Interviewer: The starting design is an antibody Fv against a cupin type-2 domain-containing protein from Roseibacillus.

Target: MKISPADAPWSEVSHNVAIRKQVFVSNGEVPNITQFARSVFAPGQVAPGHSHEDMWEVFLVTSGVLTVEVDGAVHRLEAGASITLAPKEVHELRNEGPEELHLTYFGILSSD

Starting Fv: VH: QVQLVQSGAEVKKPGSSVKVSCKASGGIFSIYVYSWVRQAPGQGLEWMGWIIPFSGRTHYAQKFQGRVTITADESTSTAYMELSSLRSEDTAVYYCARGRLLLKYWGQGTLVTVSS VL: DIQMTQSPSSLSASVGDRVTITCRASQGIGSGLNWYQQKPGKAPKLLIYDASYLQSGVPSRFSGSGSGTDFTLTISSLQPEDFATYYCQQFYSESLTFGQGTKVEIK

How does it sit?

Designer: With each chain numbered sequentially, heavy-chain Ile31 and Val33 form backbone hydrogen bonds with target Val74 and Gly72. Heavy-chain Arg100 makes salt bridges with target Glu69 and Glu92, while side chains from both antibody chains gather around target Val90. All structures and changes in binding here are predictions, not measurements.

Interviewer: The first trial makes light-chain G32A and Y92R. What happens?

Designer: Gly32 has no steady contact, and Tyr92 rests on target Pro48. The variant ranks higher and becomes the parent, the design that subsequent edits build on. Ala32 grazes target Gly49, Arg92 stays against Pro48, and light-chain Tyr49 gains a hydrogen bond to the target Lys88 backbone. The light chain may settle more snugly, though neither edit can take sole credit.

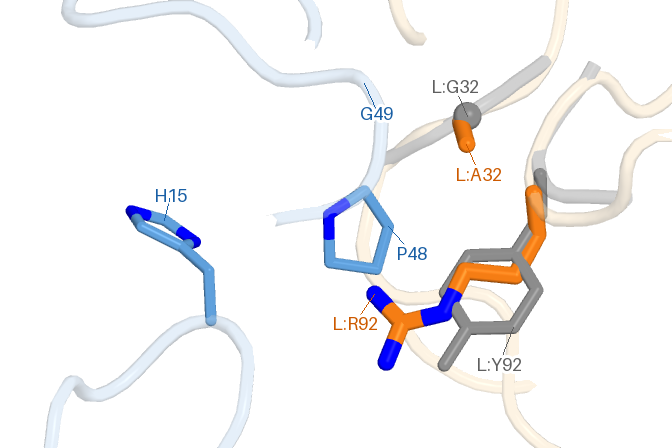
Light-chain Y92R and G32A near target His15, Pro48 and Gly49, with old side chains gray, new ones orange and target residues blue. These views use one predicted model apiece and draw its polar contacts as dashes; the description keeps to bonds found in a majority of the models.

Interviewer: What about heavy-chain I52L and R100E?

Designer: Ile52 touches target Val74, and Arg100 pairs with target Glu69 and Glu92. Computed binding goes down sharply, and no reliable pose emerges. Placing an acid beside two glutamates probably causes repulsion, although I52L may contribute.

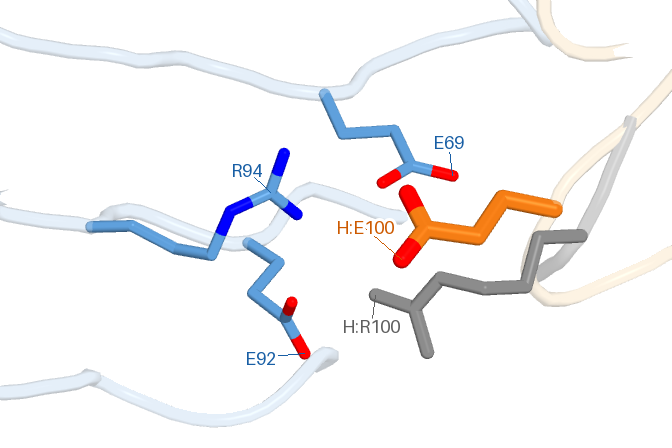
Heavy-chain R100E, laid onto the parent's pose, with target Glu69, Glu92 and Arg94.

Interviewer: And heavy-chain R100N with light-chain Y49W?

Designer: Arg100 holds those salt bridges, while Tyr49 meets target Lys88 and Val90. This pair ranks far lower, with its placement uncertain. Neutral asparagine cannot replace the charge pairing, and tryptophan may be too bulky for the tyrosine's space.

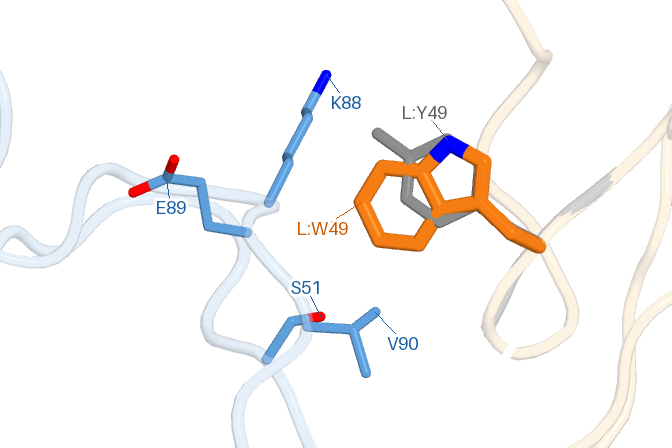
Light-chain Y49W, laid onto the parent's pose, with target Ser51, Lys88 and Val90.

Interviewer: How do heavy-chain I31F and K104S fare?

Designer: Ile31 lies against target Ala73 beside its backbone bond, and Lys104 forms a salt bridge with target Asp71 in the parent. The edits are predicted to impair binding greatly. No dependable pose shows why, but serine lacks the charge, and a phenyl ring might disturb the backbone pairing.

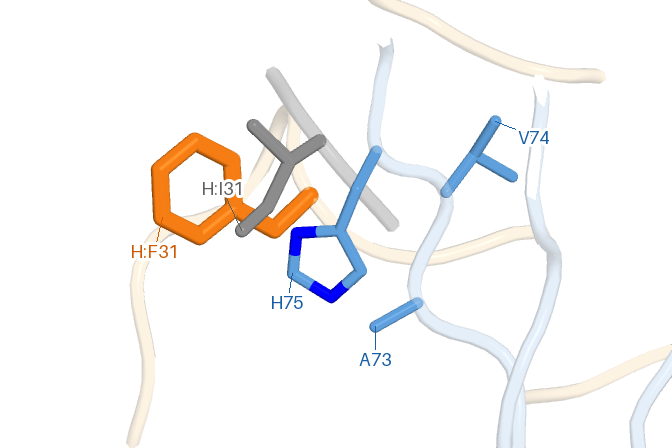
Heavy-chain I31F beside target Ala73, Val74 and His75.

Interviewer: What comes of heavy-chain V33A and light-chain Y53H?

Designer: Val33 bonds to target Gly72 and touches Glu69; Tyr53 leans on target Glu53 and Lys88. The variant underperforms badly in silico and cannot be placed with confidence. Both side chains shrink, so lost packing is a plausible cause.

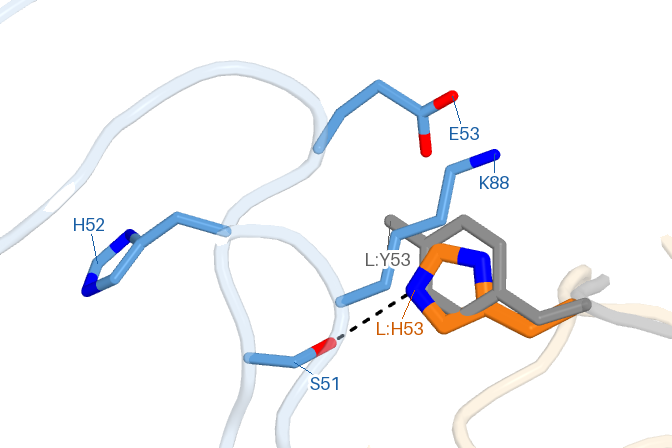
Light-chain Y53H with target Ser51, Glu53 and Lys88.

Interviewer: What about light-chain G30Y and Y53R?

Designer: Gly30 makes no lasting contact, and Tyr53 still lies against target Glu53 and Lys88. Computed binding goes up, and both edits join the parent. Arg53 keeps that packing, adding a salt bridge to target Glu53 and a hydrogen bond to Ser51. Tyr30 brushes target Ser14, and heavy-chain Leu101 now reaches target Gly49. Arginine's charge and reach likely suit this polar loop, but its effect is not isolated.

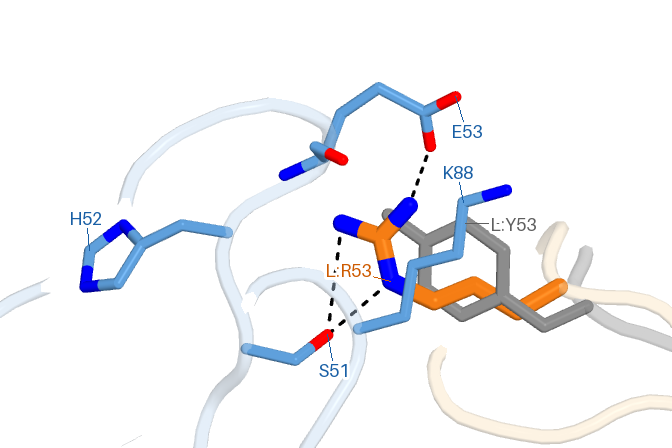
Light-chain Y53R with target Ser51, Glu53 and Lys88.

Interviewer: How does heavy-chain L101I do with light-chain R92K?

Designer: Leu101 nestles among target Gly49, Glu69, Val90 and His91. Arg92 touches target Pro48 and, in this parent, bonds to the His15 backbone. The result ranks far lower. Ile101 trades target Gly49 and His91 for Glu92, and Lys92 loses the hydrogen bond, although light-chain Tyr30 and Asp50 gain contacts. Since hydrophobicity and charge are preserved, exact shape seems to matter at one or both positions.

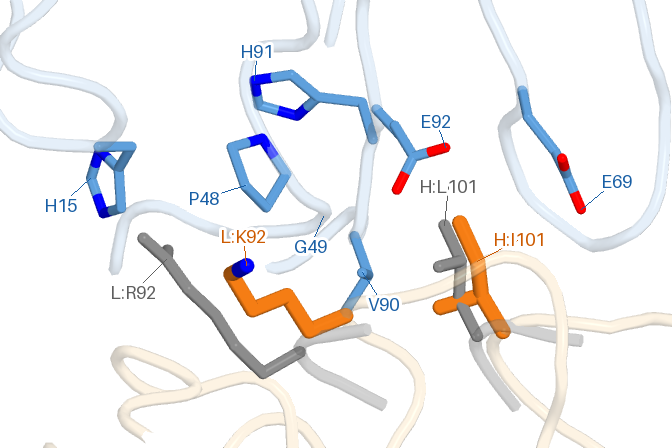
Heavy-chain L101I and light-chain R92K with target His15, Pro48, Gly49, Val90 and His91.

Interviewer: And light-chain R53Y with R92Y, restoring both tyrosines?

Designer: Arg53 engages target Ser51, Glu53 and Lys88, and Arg92 meets target His15 and Pro48. The reversion underperforms the parent in silico. Much of the packing survives, Tyr53 bonds to the target Glu53 backbone, and light-chain Tyr30 gains contacts. However, the arginines' salt bridge and hydrogen bonds vanish, suggesting that at least one arginine helps through polar contacts.

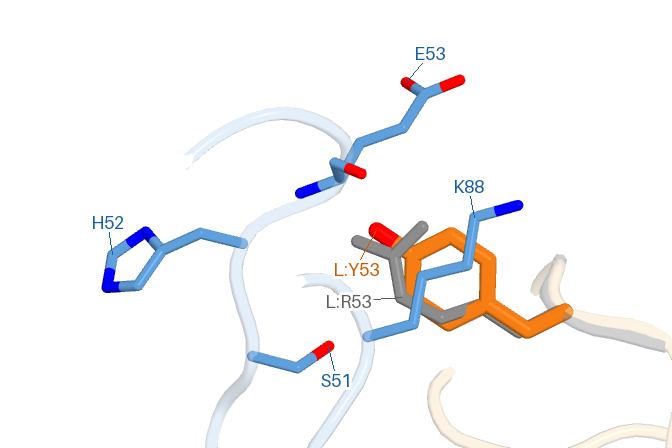
Light-chain R53Y beside target Ser51, Glu53 and Lys88.

Interviewer: What do heavy-chain F54D and G99H do?

Designer: Phe54 rests on target Arg76, and Gly99 just reaches target Gly72. Computed binding drops steeply, leaving no trustworthy pose. Aspartate could in principle pair with that arginine, but it sacrifices the ring's broad surface, and histidine may not fit where glycine does.

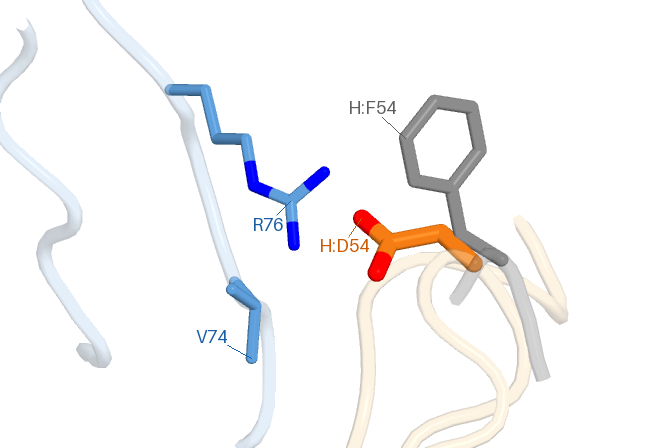
Heavy-chain F54D, laid onto the parent's pose, with target Val74 and Arg76.

Interviewer: What about heavy-chain V33L and L101V?

Designer: Val33 makes its backbone bond to target Gly72, and Leu101 fills the patch around target Val90. These edits are predicted to impair binding severely, and the pose is unresolved. The longer leucine might crowd the backbone pairing, while valine might fall short of the patch.

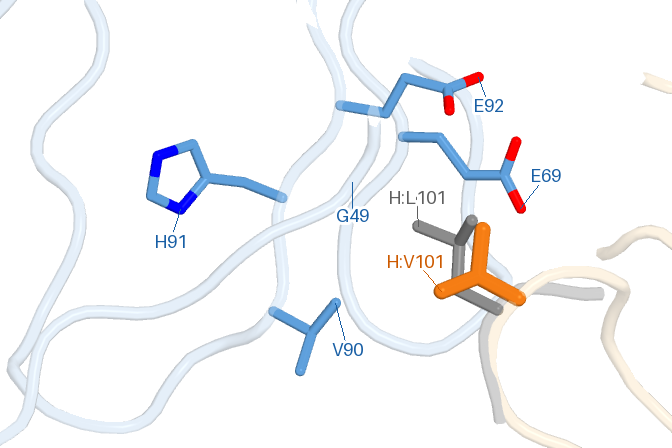
Heavy-chain L101V among target Gly49, Glu69, Val90 and His91.

Interviewer: And heavy-chain I31A with light-chain F91Y?

Designer: Ile31 contacts target Ala73 and Val74, and Phe91 covers target Gly49 and Val90. The variant ranks much lower, without a convincing pose. Alanine offers less packing surface, and tyrosine's hydroxyl may be awkward to bury against a nonpolar spot.

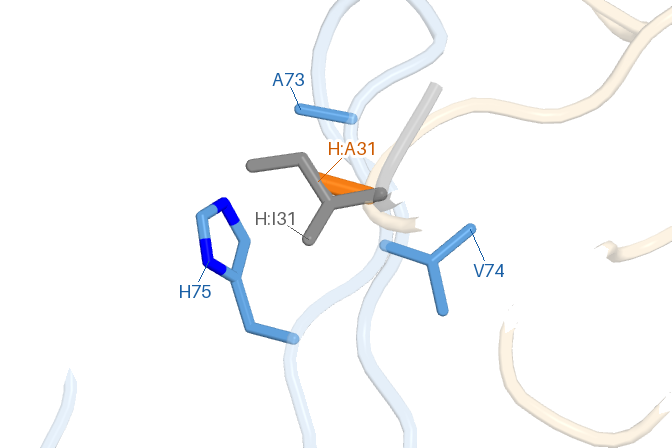
Heavy-chain I31A beside target Ala73, Val74 and His75.

Interviewer: How do heavy-chain Y32D and F54L compare with the parent?

Designer: Tyr32 lies over target Gly72 and Ala73, and Phe54 against target Arg76. Computed binding goes far down. Both replacements only skim those same partners, which suggests that the aromatic rings supply coverage that smaller side chains cannot.

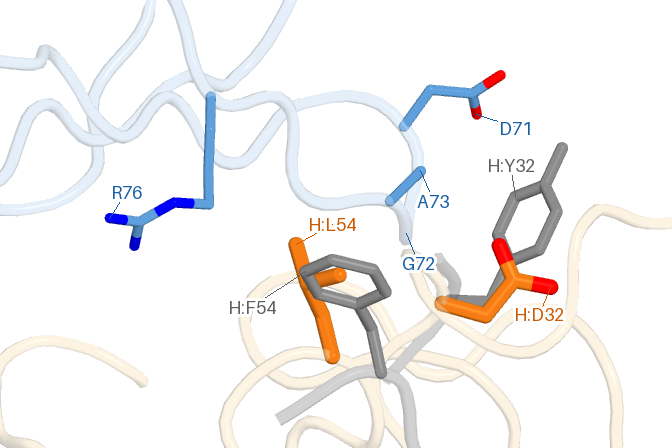
Heavy-chain Y32D and F54L with target Gly72, Ala73 and Arg76.

Interviewer: What happens with heavy-chain I31T and light-chain R53Y?

Designer: Ile31 meets target Ala73 and Val74; Arg53 meets target Ser51, Glu53 and Lys88. In silico, the pair underperforms by a wide margin. Thr31 keeps the backbone bond but loses the Ala73 packing, and Tyr53 gives up Ser51 and the salt bridge. The earlier trial containing R53Y costs less, hinting that Ile31's side chain matters, though the accompanying edits differ.

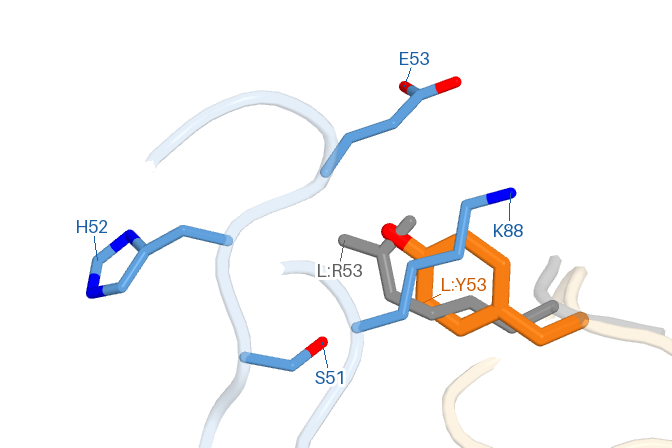
Light-chain R53Y with target Ser51, His52, Glu53 and Lys88.

Interviewer: What about light-chain D50S and F91Y?

Designer: Asp50 hydrogen-bonds to the backbone and side chain of target Ser51 and touches Val90, while Phe91 sits on target Gly49 and Val90. The design ranks far lower, and its placement is unclear. Serine probably cannot reproduce the carboxylate's bonds. F91Y again accompanies a large loss, but is never seen alone.

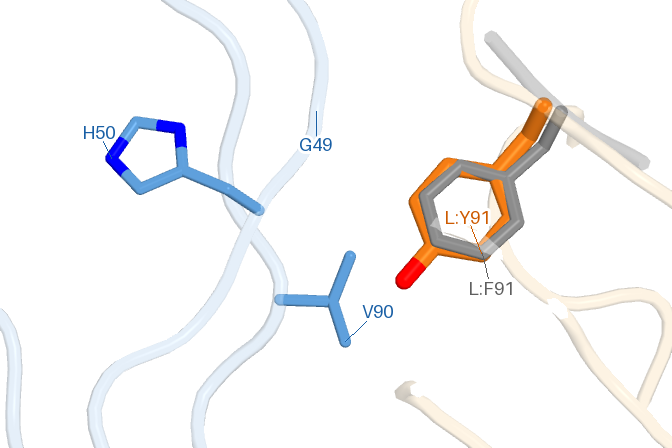
Light-chain F91Y near target Gly49, His50 and Val90.

Interviewer: And heavy-chain Y32Q with light-chain F91G?

Designer: Tyr32 covers target Gly72 and Ala73, and Phe91 covers target Gly49 and Val90. The combination is predicted to impair binding heavily. With no reliable pose, I can only infer that removing both rings leaves too little packing.

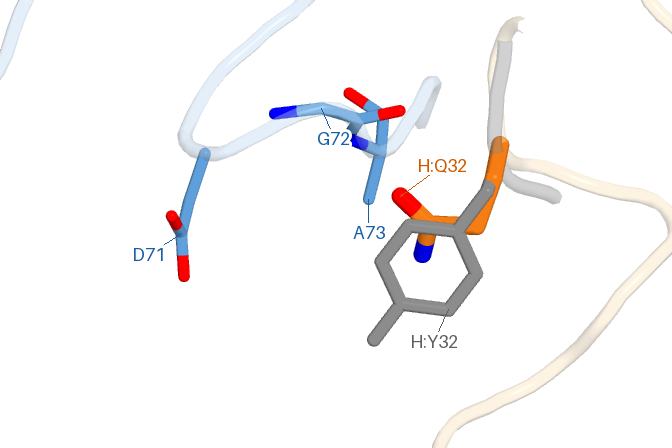
Heavy-chain Y32Q, laid onto the parent's pose, with target Asp71, Gly72 and Ala73.

Interviewer: Which design is best overall?

Designer: The parent carrying light-chain G30Y, G32A, Y53R and Y92R, with the heavy chain unchanged. It ranks far higher than the start, and its interface is predicted with moderate confidence.

Final Fv: VH: QVQLVQSGAEVKKPGSSVKVSCKASGGIFSIYVYSWVRQAPGQGLEWMGWIIPFSGRTHYAQKFQGRVTITADESTSTAYMELSSLRSEDTAVYYCARGRLLLKYWGQGTLVTVSS VL: DIQMTQSPSSLSASVGDRVTITCRASQGIYSALNWYQQKPGKAPKLLIYDASRLQSGVPSRFSGSGSGTDFTLTISSLQPEDFATYYCQQFRSESLTFGQGTKVEIK

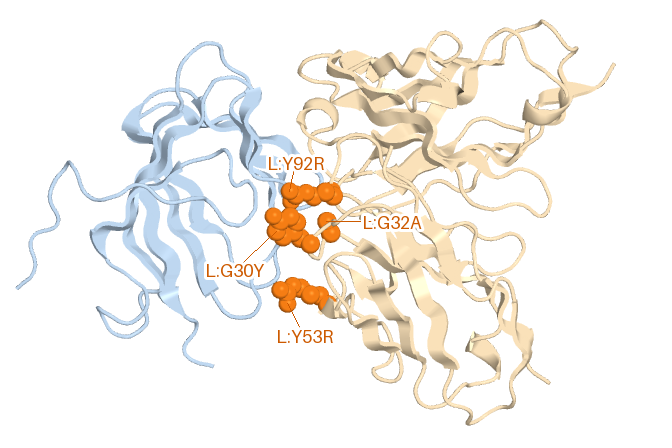
The whole final complex, with the target pale blue, the binder pale orange and side chains that differ from the start as orange spheres.

Interviewer: What does this target want from a binder?

Designer: The edits all come in pairs, so individual preferences are inferences. The predictions favor backbone pairing along target Gly72 to Val74, supported by heavy-chain Ile31, Tyr32 and Val33, with aromatic heavy-chain Phe54 against target Arg76. Around target Gly49 and Val90, they favor closely fitted hydrophobic groups, namely heavy-chain Leu101 and light-chain Phe91.

They also favor positive charges facing the target's acids: heavy-chain Arg100 for Glu69 and Glu92, heavy-chain Lys104 for Asp71, and light-chain Arg53 for Glu53. Light-chain Tyr49, Asp50 and Arg92 add hydrogen bonds to the target backbone at Lys88, Ser51 and His15, respectively.

The predictions argue against removing or reversing those charges, shrinking the aromatics at heavy-chain 32 and 54 or light-chain 91, and assuming that similar side chains are interchangeable in the packed center.